# Mutating a minibinder against an S1 RNA-binding domain protein

The target, an S1 RNA-binding domain-containing protein from Bacillota: MASLLAEESMKEFNPHEVIEGTVVLVNRDEAYVDIGYKTEIPIAKKELAYPEPEAATDVVKVGDKINVYVVALGGENGLILSKTRADRLVAWEKVEKVKEEKQIIEVEILQVVKGGLLTTAFGLRGFIPASQIALHFVKDLNEFVGQKVEVEIMEADPKKQRLVLSRRRSNT

The starting 69-residue binder: PYLFDIKDMNFKEIAKAIREFVKENPRPSKEKKKELRKVADKLYDAYKKGEESESLVIDMNFTIADANQ

Co-folded model of the target and the binder:
């Protein structure tokens, strides 16, 4: 009878789900995360942030509650987890809500590219087409680089990782 | 910041630059190189037809940015 009760305490984990874990140990190379599994699962620093951090201690600390994505079952530790994939999925959920609610958001302009401006928002790569920068022609787009601008989301496609933005509407 | 500055290039020049980058650079994955080649072909075809579309510009810019990781 005692053995049946012990078996009932085991959690089940499914691939491709996002779950919350607690960081219980972090060193230079890895963070160990408690998700209610039989052991704490290490996550390599390359799976903690993008681009890869110099050290895992630069990204997380003991006691942090983080989202982790179950990449696969198996491997040496029984599970393979990723924080970067979880964070990206959560970021896309935020983007979809912002678009649905037609919120105006602030984004940072990274560089001028052919046909528009490359941006970052919620840790995601975004693009403002030239036609969507202003109602009128802007002579020198370089003056936007490094600035934060108000935009509306035109298109959000998490499968293609595409975030298309418009400044034109937010400035009228 | 290493798939070079294309903002002043036409679609033919961009397509050529992408093909040269893919040929010479080992860094992008096989999958990312495949997507770069697809975009280069679309850009060259659009240049030959004298057609530019906003959707192609969007596709081009995301594909290039993704190759930079």
């Amino acid at each position: 009878m005692a053995s049946l009760l012990a078996e009932e305490s085991m959690k089940e984990f499914n691939p491709h789900e996002v779950i919350e874990g607690t960081v219980v140990l972090v060193n230079r190379d890895e963070a160990y995360v408690d998700i209610g599994y039989k052991t704490e699962i290490p996550i390599a620093k390359k799976e903690l942030a993008y681009p890869e951090p110099e050290a895992a201690t630069d990204v997380v600390k003991v006691g942090d509650k983080i989202n982790v994505y179950v990449v696969a079952l198996g491997g040496e530790n029984g599970l393979i987890l990723s924080k970067t994939r979880a964070d990206r999925l959560v970021a896309w959920e935020k983007v979809e809500k912002v678009k649905e609610e037609k919120q105006i958001i602030e984004v940072e302009i990274l560089q001028v590219v052919k046909g528009g401006l490359l941006t970052t928002a919620f840790g995601l790569r975004g693009f403002i087409p030239a036609s969507q920068i202003a109602l009128h022609f802007v002579k020198d787009l370089n003056e936007f680089v490094g600035q934060k601008v108000e935009v509306e989301i035109m298109e959000a496609d998490p499968k293609k990782q595409r975030l298309v933005l418009s400044r034109r509407r937010s400035n009228t | 910041p290493y798939l070079f500055d294309i903002k002043d290039m036409n679609f033919k020049e961009i397509a050529k630059a992408i093909r040269e980058f893919v040929k010479e650079n080992p860094r992008p994955s096989k999958e990312k190189k495949k997507e770069l080649r697809k975009v280069a072909d679309k850009l060259y075809d659009a240049y030959k037809k004298g057609e530019e579309s906003e959707s192609l510009v969007i596709d081009m810019n995301f594909t290039i940015a993704d190759a930079n990781q």

The site combines nonpolar side chains (Val112, Val113, Leu118, Phe127, Pro129, Val164) with basic ones (Lys114, Arg125, Arg162). The binder meets it mainly through helix 3 and an N-terminal loop. Residues numbered above 100 are the target's; the rest are the binder's unless stated otherwise.

All structures, and all verdicts on binding, are computed rather than measured. Each trial mutates the incumbent, the best design so far.

## Trial 1: E54Q + A65P

In helix 3, Glu54 rests on Pro129 and hydrogen-bonds to Ser131, while Ala65 touches Arg125. The calculation strongly disfavors the pair. No reliable bound arrangement emerges. Proline lacks the amide hydrogen that a helix needs and is the likelier culprit, although neither mutation is tested alone.

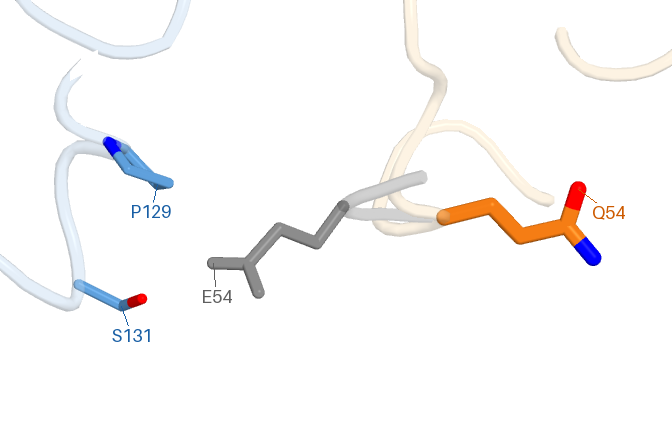
E54Q overlaid on the incumbent's pose near Pro129 and Ser131, with the old side chain gray, the new one orange and target residues blue. Throughout, dashed lines are the polar contacts of just the one model drawn; only those that persist from model to model count as bonds in the text.

## Trial 2: E54Y + N61D

Glu54 changes again, now with Asn61, which contacts Val113 and Phe127 and hydrogen-bonds to the Lys114 backbone. Predicted affinity is much lower, and the binder cannot be placed with confidence. Aspartate lacks asparagine's hydrogen-bond donor, and tyrosine may fit poorly beside Ser131.

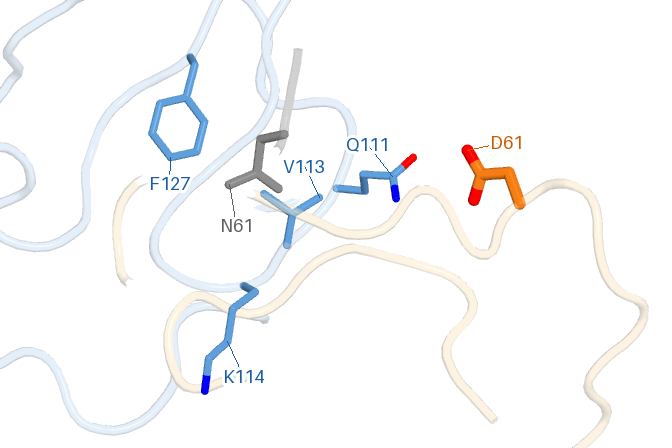
N61D overlaid on the incumbent's pose near Val113, Lys114 and Phe127.

## Trial 3: I58W + D66Y

Ile58 sits against Phe127, Pro129 and Val164, and Asp66 forms a salt bridge with Arg125. The modelled interface deteriorates. Trp58 keeps those neighbors and adds Arg162, while Tyr66 lies against Arg125 and bonds to its backbone. However, Glu54 loses Pro129 and Ser131, and Ile6 loses Lys114, suggesting that the larger rings shift the binder.

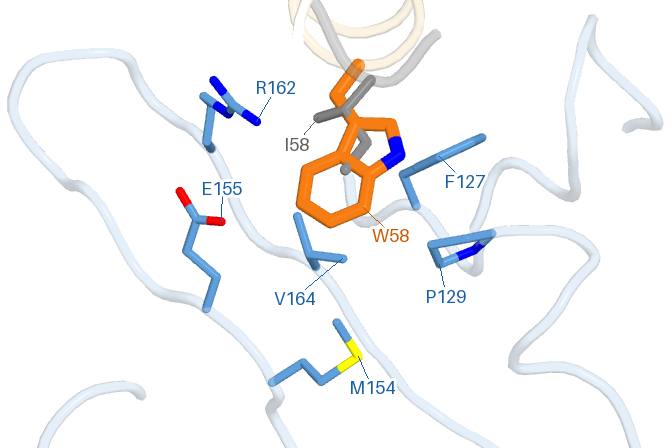
I58W among Phe127, Pro129, Arg162 and Val164.

## Trial 4: M60I + N61D + A65P + D66T

Met60 and Asn61 engage Lys114, while Ala65 and Asp66 engage Arg125. The set is predicted to be highly deleterious and yields no dependable complex. N61D and A65P each accompanied a similar result earlier, making both plausible causes.

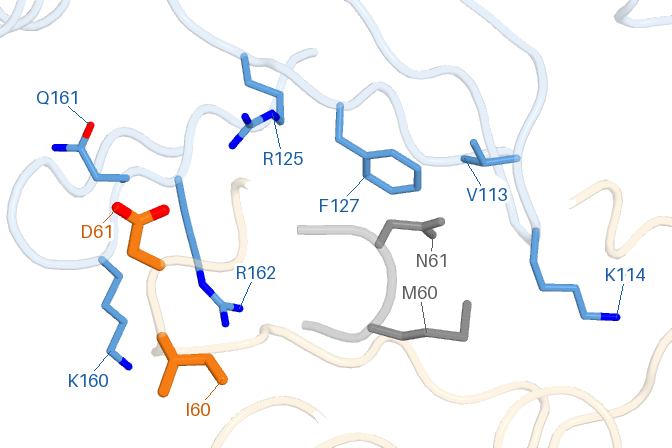
N61D and M60I overlaid on the incumbent's pose near Val113, Lys114 and Phe127.

## Trial 5: K32Q + V57I

Lys32, in helix 2, has no lasting target contact; Val57, in helix 3, touches Gly115 and Phe127. The modelled interface improves, and both mutations enter the incumbent. Ile57 keeps the same partners, though Ile6 loosens from Lys114. The added carbon may fill space better, but K32Q could also contribute.

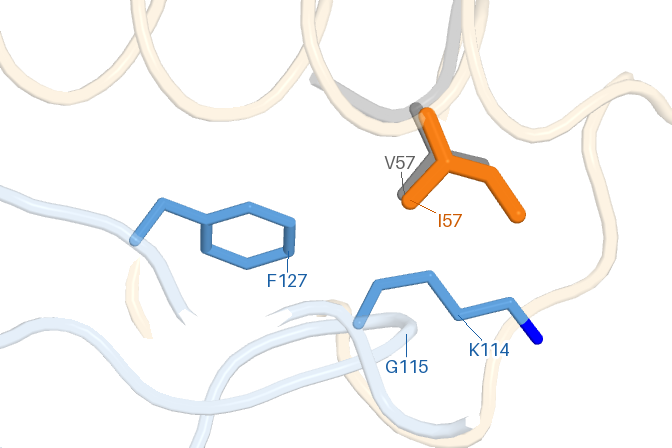
V57I beside Lys114, Gly115 and Phe127.

## Trial 6: M9I + I57A + I58L + D66A

The loop backbone at Met9 bonds to Lys114, both isoleucines contact Phe127, and Asp66 now only grazes Arg125. Predicted affinity falls sharply, leaving the binder's position uncertain. Shrinking one isoleucine and reshaping the other probably spoils the fit around Phe127.

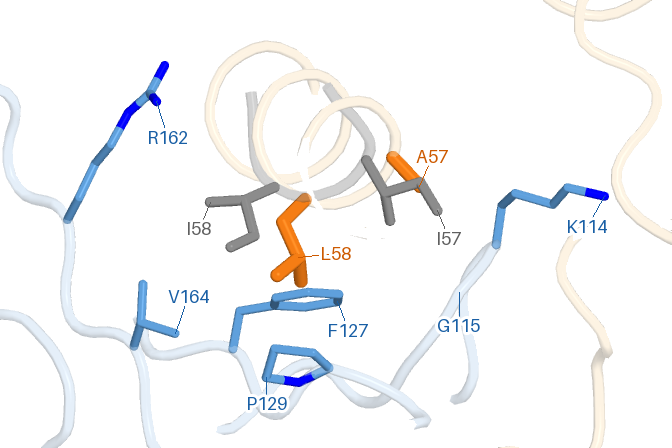
I58L and I57A overlaid on the incumbent's pose near Gly115, Phe127, Pro129 and Val164.

## Trial 7: R27L + D59E + F62D

Loop residue Arg27 has no steady partner on the target. Asp59 pairs with Arg162, and Phe62 nestles among Arg125, Gly126, Phe127, Arg162 and Leu163. This variant is heavily disfavored by the calculation. Leu27 remains uninvolved, Glu59 hardly meets Arg162, and Asp62 takes over the salt bridge. An ion pair is probably poor compensation for the ring's broad packing.

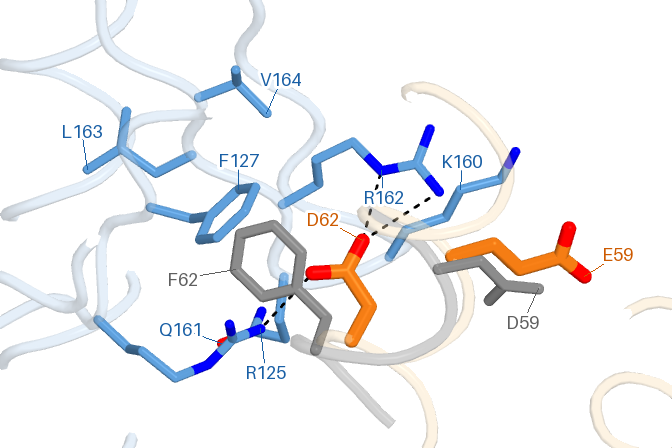
F62D and D59E near Arg125, Phe127, Arg162 and Leu163.

## Trial 8: I6L + D59G + D66S

Ile6 brushes Lys114, Asp66 brushes Arg125, and Asp59 holds its salt bridge to Arg162. The modelled interface deteriorates markedly. Leu6 and Gly59 make only marginal contact and Ser66 none that persists; Lys7 gains Val112 while Asn61 loses Val113. Glycine may destabilize helix 3, and removing two acids may weaken attraction to this basic site.

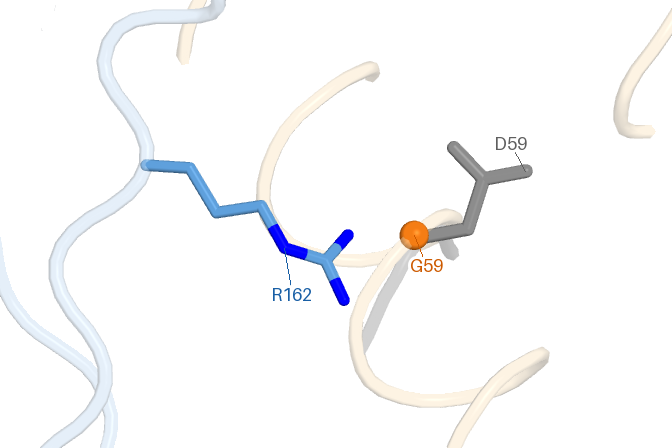
D59G opposite Arg162.

## Trial 9: K7M + Q69N

Lys7 lies on Val113, and the terminal Gln69 skims Arg125. The pair is predicted to be about neutral, so the incumbent stays. Met7 contacts Val113 and Lys114, while Asn69 lightly touches the target's Lys46, Tyr50 and Arg125. Methionine plausibly stands in for lysine's unbranched hydrocarbon stem.

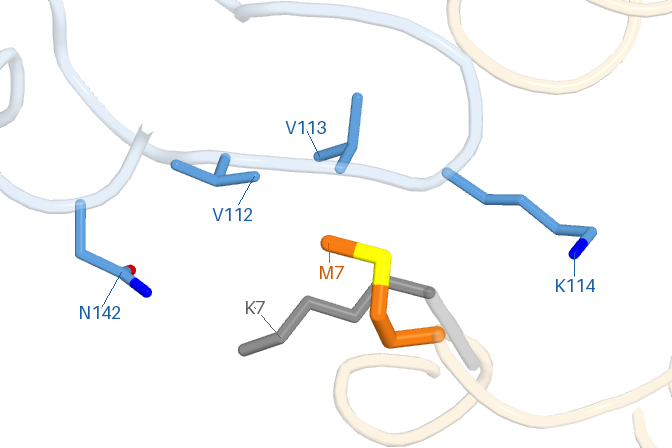
K7M near Val112, Val113, Lys114 and Asn142.

## Trial 10: F4R + F62Q

Phe4 only grazes Gln111, whereas Phe62 spans the target strands bearing Phe127 and Leu163. Predicted affinity is far lower. Arg4 finds no partner, Gln62 keeps only faint contacts, and packing on Arg162 passes from Asp59 to Ile58. As in trial 7, a polar side chain seems unable to replace the ring.

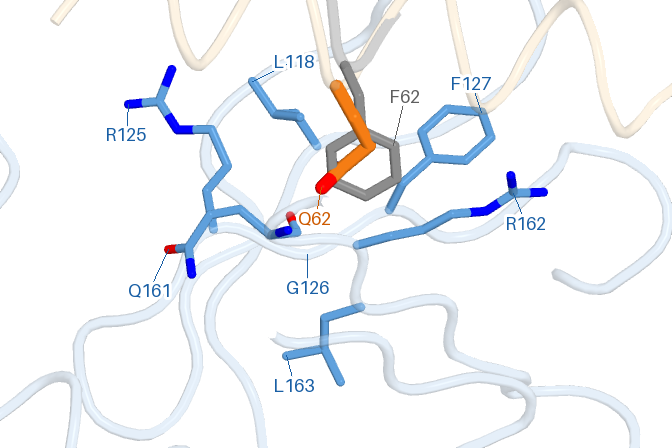
F62Q among Arg125, Gly126, Phe127, Arg162 and Leu163.

## Trial 11: D59E + A65L + N68Q

Along helix 3, Asp59 pairs with Arg162, Ala65 touches Arg125, and Asn68 has no stable target contact. The calculation favors this variant, which becomes the incumbent. Leu65 reaches Leu118, and Gln68 stays free. The salt bridge disappears, as does packing of Ile57 on Gly115 and Asn61 on Val113. Leucine's larger nonpolar surface may outweigh these losses.

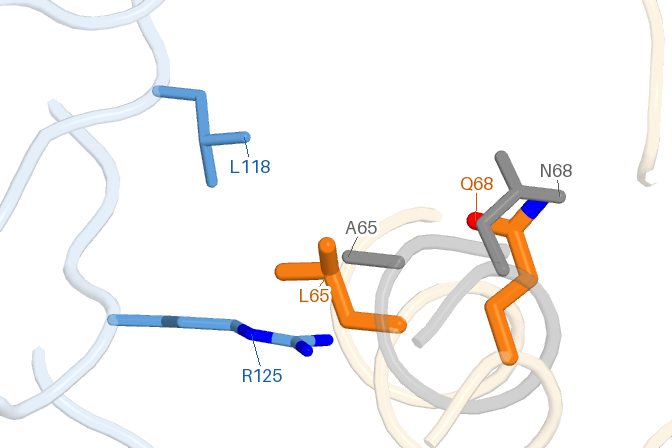
A65L and N68Q with Leu118 and Arg125.

## Trial 12: E20K + V39M + E59D + L65A

Glu20 and Val39, in helices 1 and 2, do not engage the target. Glu59, grazing Arg162, and Leu65, against Leu118, revert to their starting identities. The predicted effect is strongly deleterious. Salt bridges to Arg162 and Arg125 return and Gln69 bonds to the target's Tyr50, but Ala65 touches Arg125 instead of Leu118. Losing leucine may be costly, or Lys20 and Met39 may disturb the binder itself.

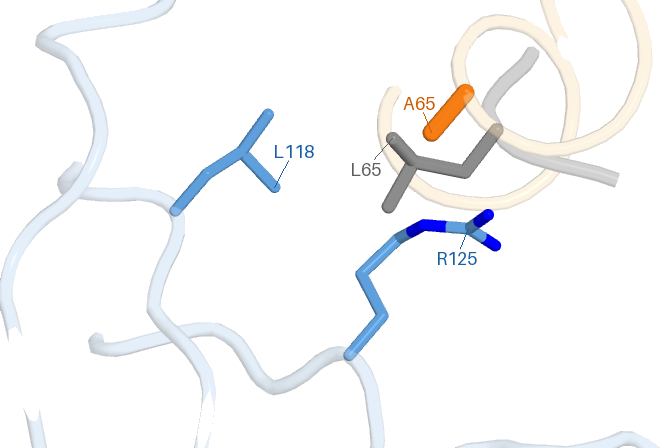
L65A beside Leu118 and Arg125.

## Trial 13: I57R + N61E

Both original residues lean on Phe127, and Asn61 bonds to the Lys114 backbone. Computed affinity drops steeply, with no trustworthy placement of the binder. Charges are probably hard to bury beside Phe127, and glutamate's side chain cannot donate a hydrogen bond.

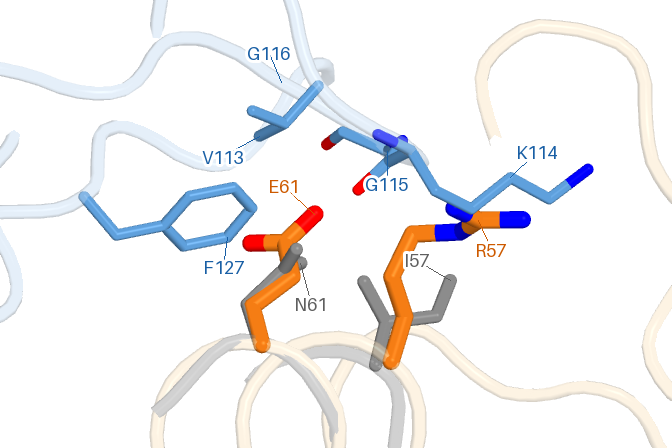
N61E and I57R overlaid on the incumbent's pose near Lys114, Gly115 and Phe127.

## Trial 14: Y2N + F11Y + K23R + E31K

Phe11, in helix 1, brushes Lys114; Tyr2, Lys23 and Glu31 make no sustained target contact. The set is predicted to be beneficial and joins the incumbent. The new residues engage the target no more than the old, while Ile57 gains Lys114 and Leu65 loses Leu118. These contacts do not explain the gain.

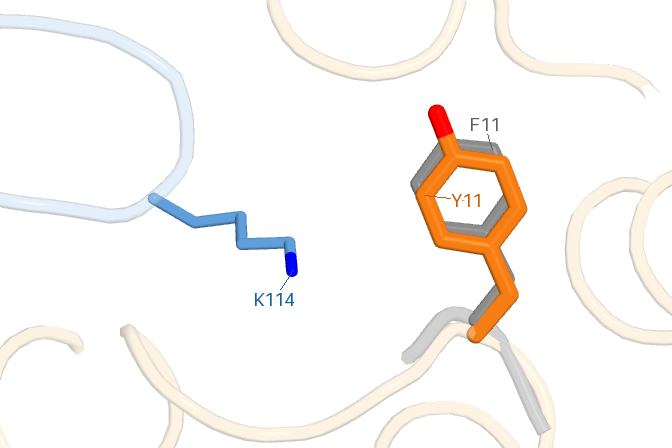
F11Y near Lys114.

## Trial 15: K7E + N10S + E51G + Q68I

Lys7 covers Val112 and Val113, Asn10 skims Lys114, and Gln68 skims the target's Tyr50. Loop residue Glu51 has no regular contact. The modelled interface deteriorates severely. Glu7 retains only Val113 and the other new residues hold no contacts, although Ile57 and Asn61 regain Phe127. A shorter, oppositely charged residue 7 may seat the loop less well.

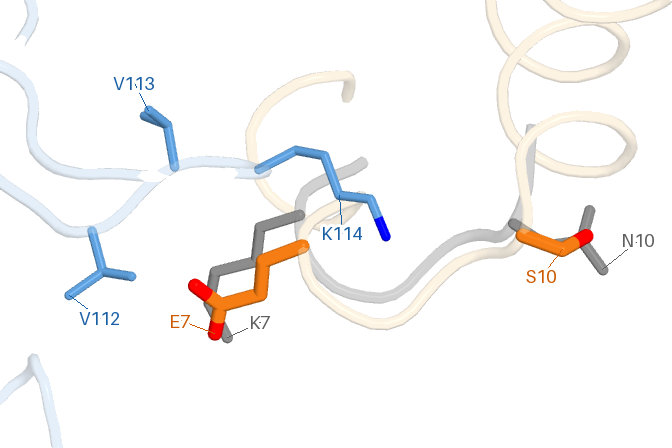
K7E and N10S near Val112, Val113 and Lys114.

## Trial 16: L3Y + K7L

In the N-terminal loop, Leu3 touches Val113, and Lys7 touches Val112 and Val113. Predicted affinity is substantially lower, so the incumbent stands. Tyr3 merely grazes Gln111. Leu7 keeps both valines and adds a backbone hydrogen bond to Lys114, while Ile6 regains Lys114 and Leu65 regains Leu118. Losing Leu3 may matter, but the contacts poorly explain so large a drop.

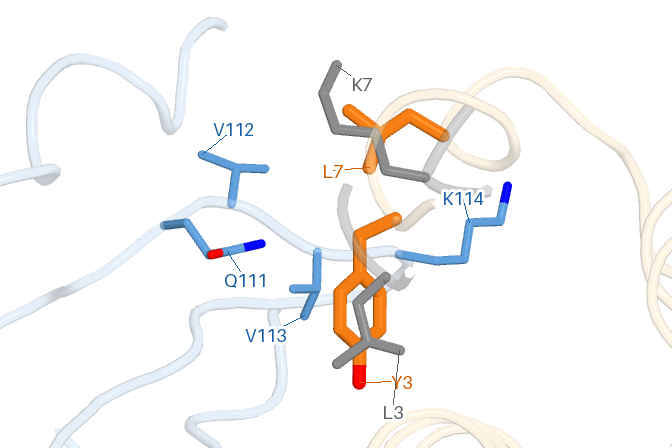
K7L and L3Y near Gln111, Val112, Val113 and Lys114.

## What the target asks of a binder

The best design comes from trial 14 and carries Y2N + F11Y + K23R + E31K + K32Q + V57I + D59E + A65L + N68Q. Its interface is confidently modelled, and its predicted affinity is far higher than at the start.

Its sequence: PNLFDIKDMNYKEIAKAIREFVRENPRPSKKQKKELRKVADKLYDAYKKGEESESLIIEMNFTILDAQQ

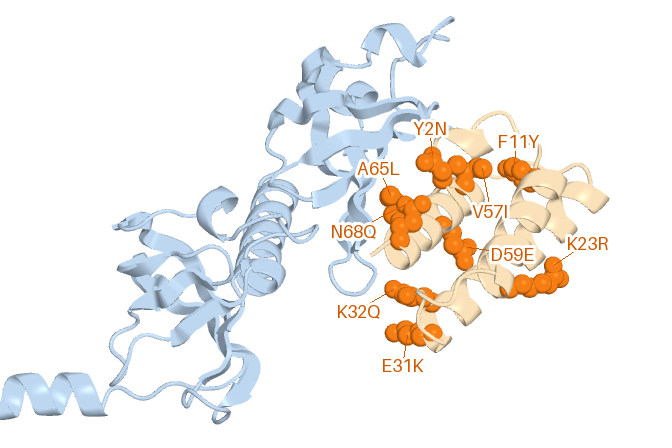
The final complex, with the target pale blue, the binder pale orange and side chains that differ from the start as orange spheres.

Because mutations came in groups, preferences at single positions are inferences. The predictions favor an unbroken helix 3 with a nonpolar face: isoleucine at 57 by Lys114, isoleucine at 58 on Phe127, Pro129 and Val164, phenylalanine at 62 against Phe127 and Leu163, and leucine at 65 by Arg125.

Around this face, the favored designs keep hydrogen bonds from Glu54 to Ser131, and from Asn61 and the Met9 backbone to Lys114, which Ile14 and Met60 also flank. Leu3 and a long, unbranched side chain at 7 cover Val113.

The predictions disfavor variants with proline or glycine within helix 3, charges at 57 or 61, tryptophan at 58, or polar residues at 62. Although the site is basic, they appear to favor well-fitted nonpolar side chains over additional salt bridges.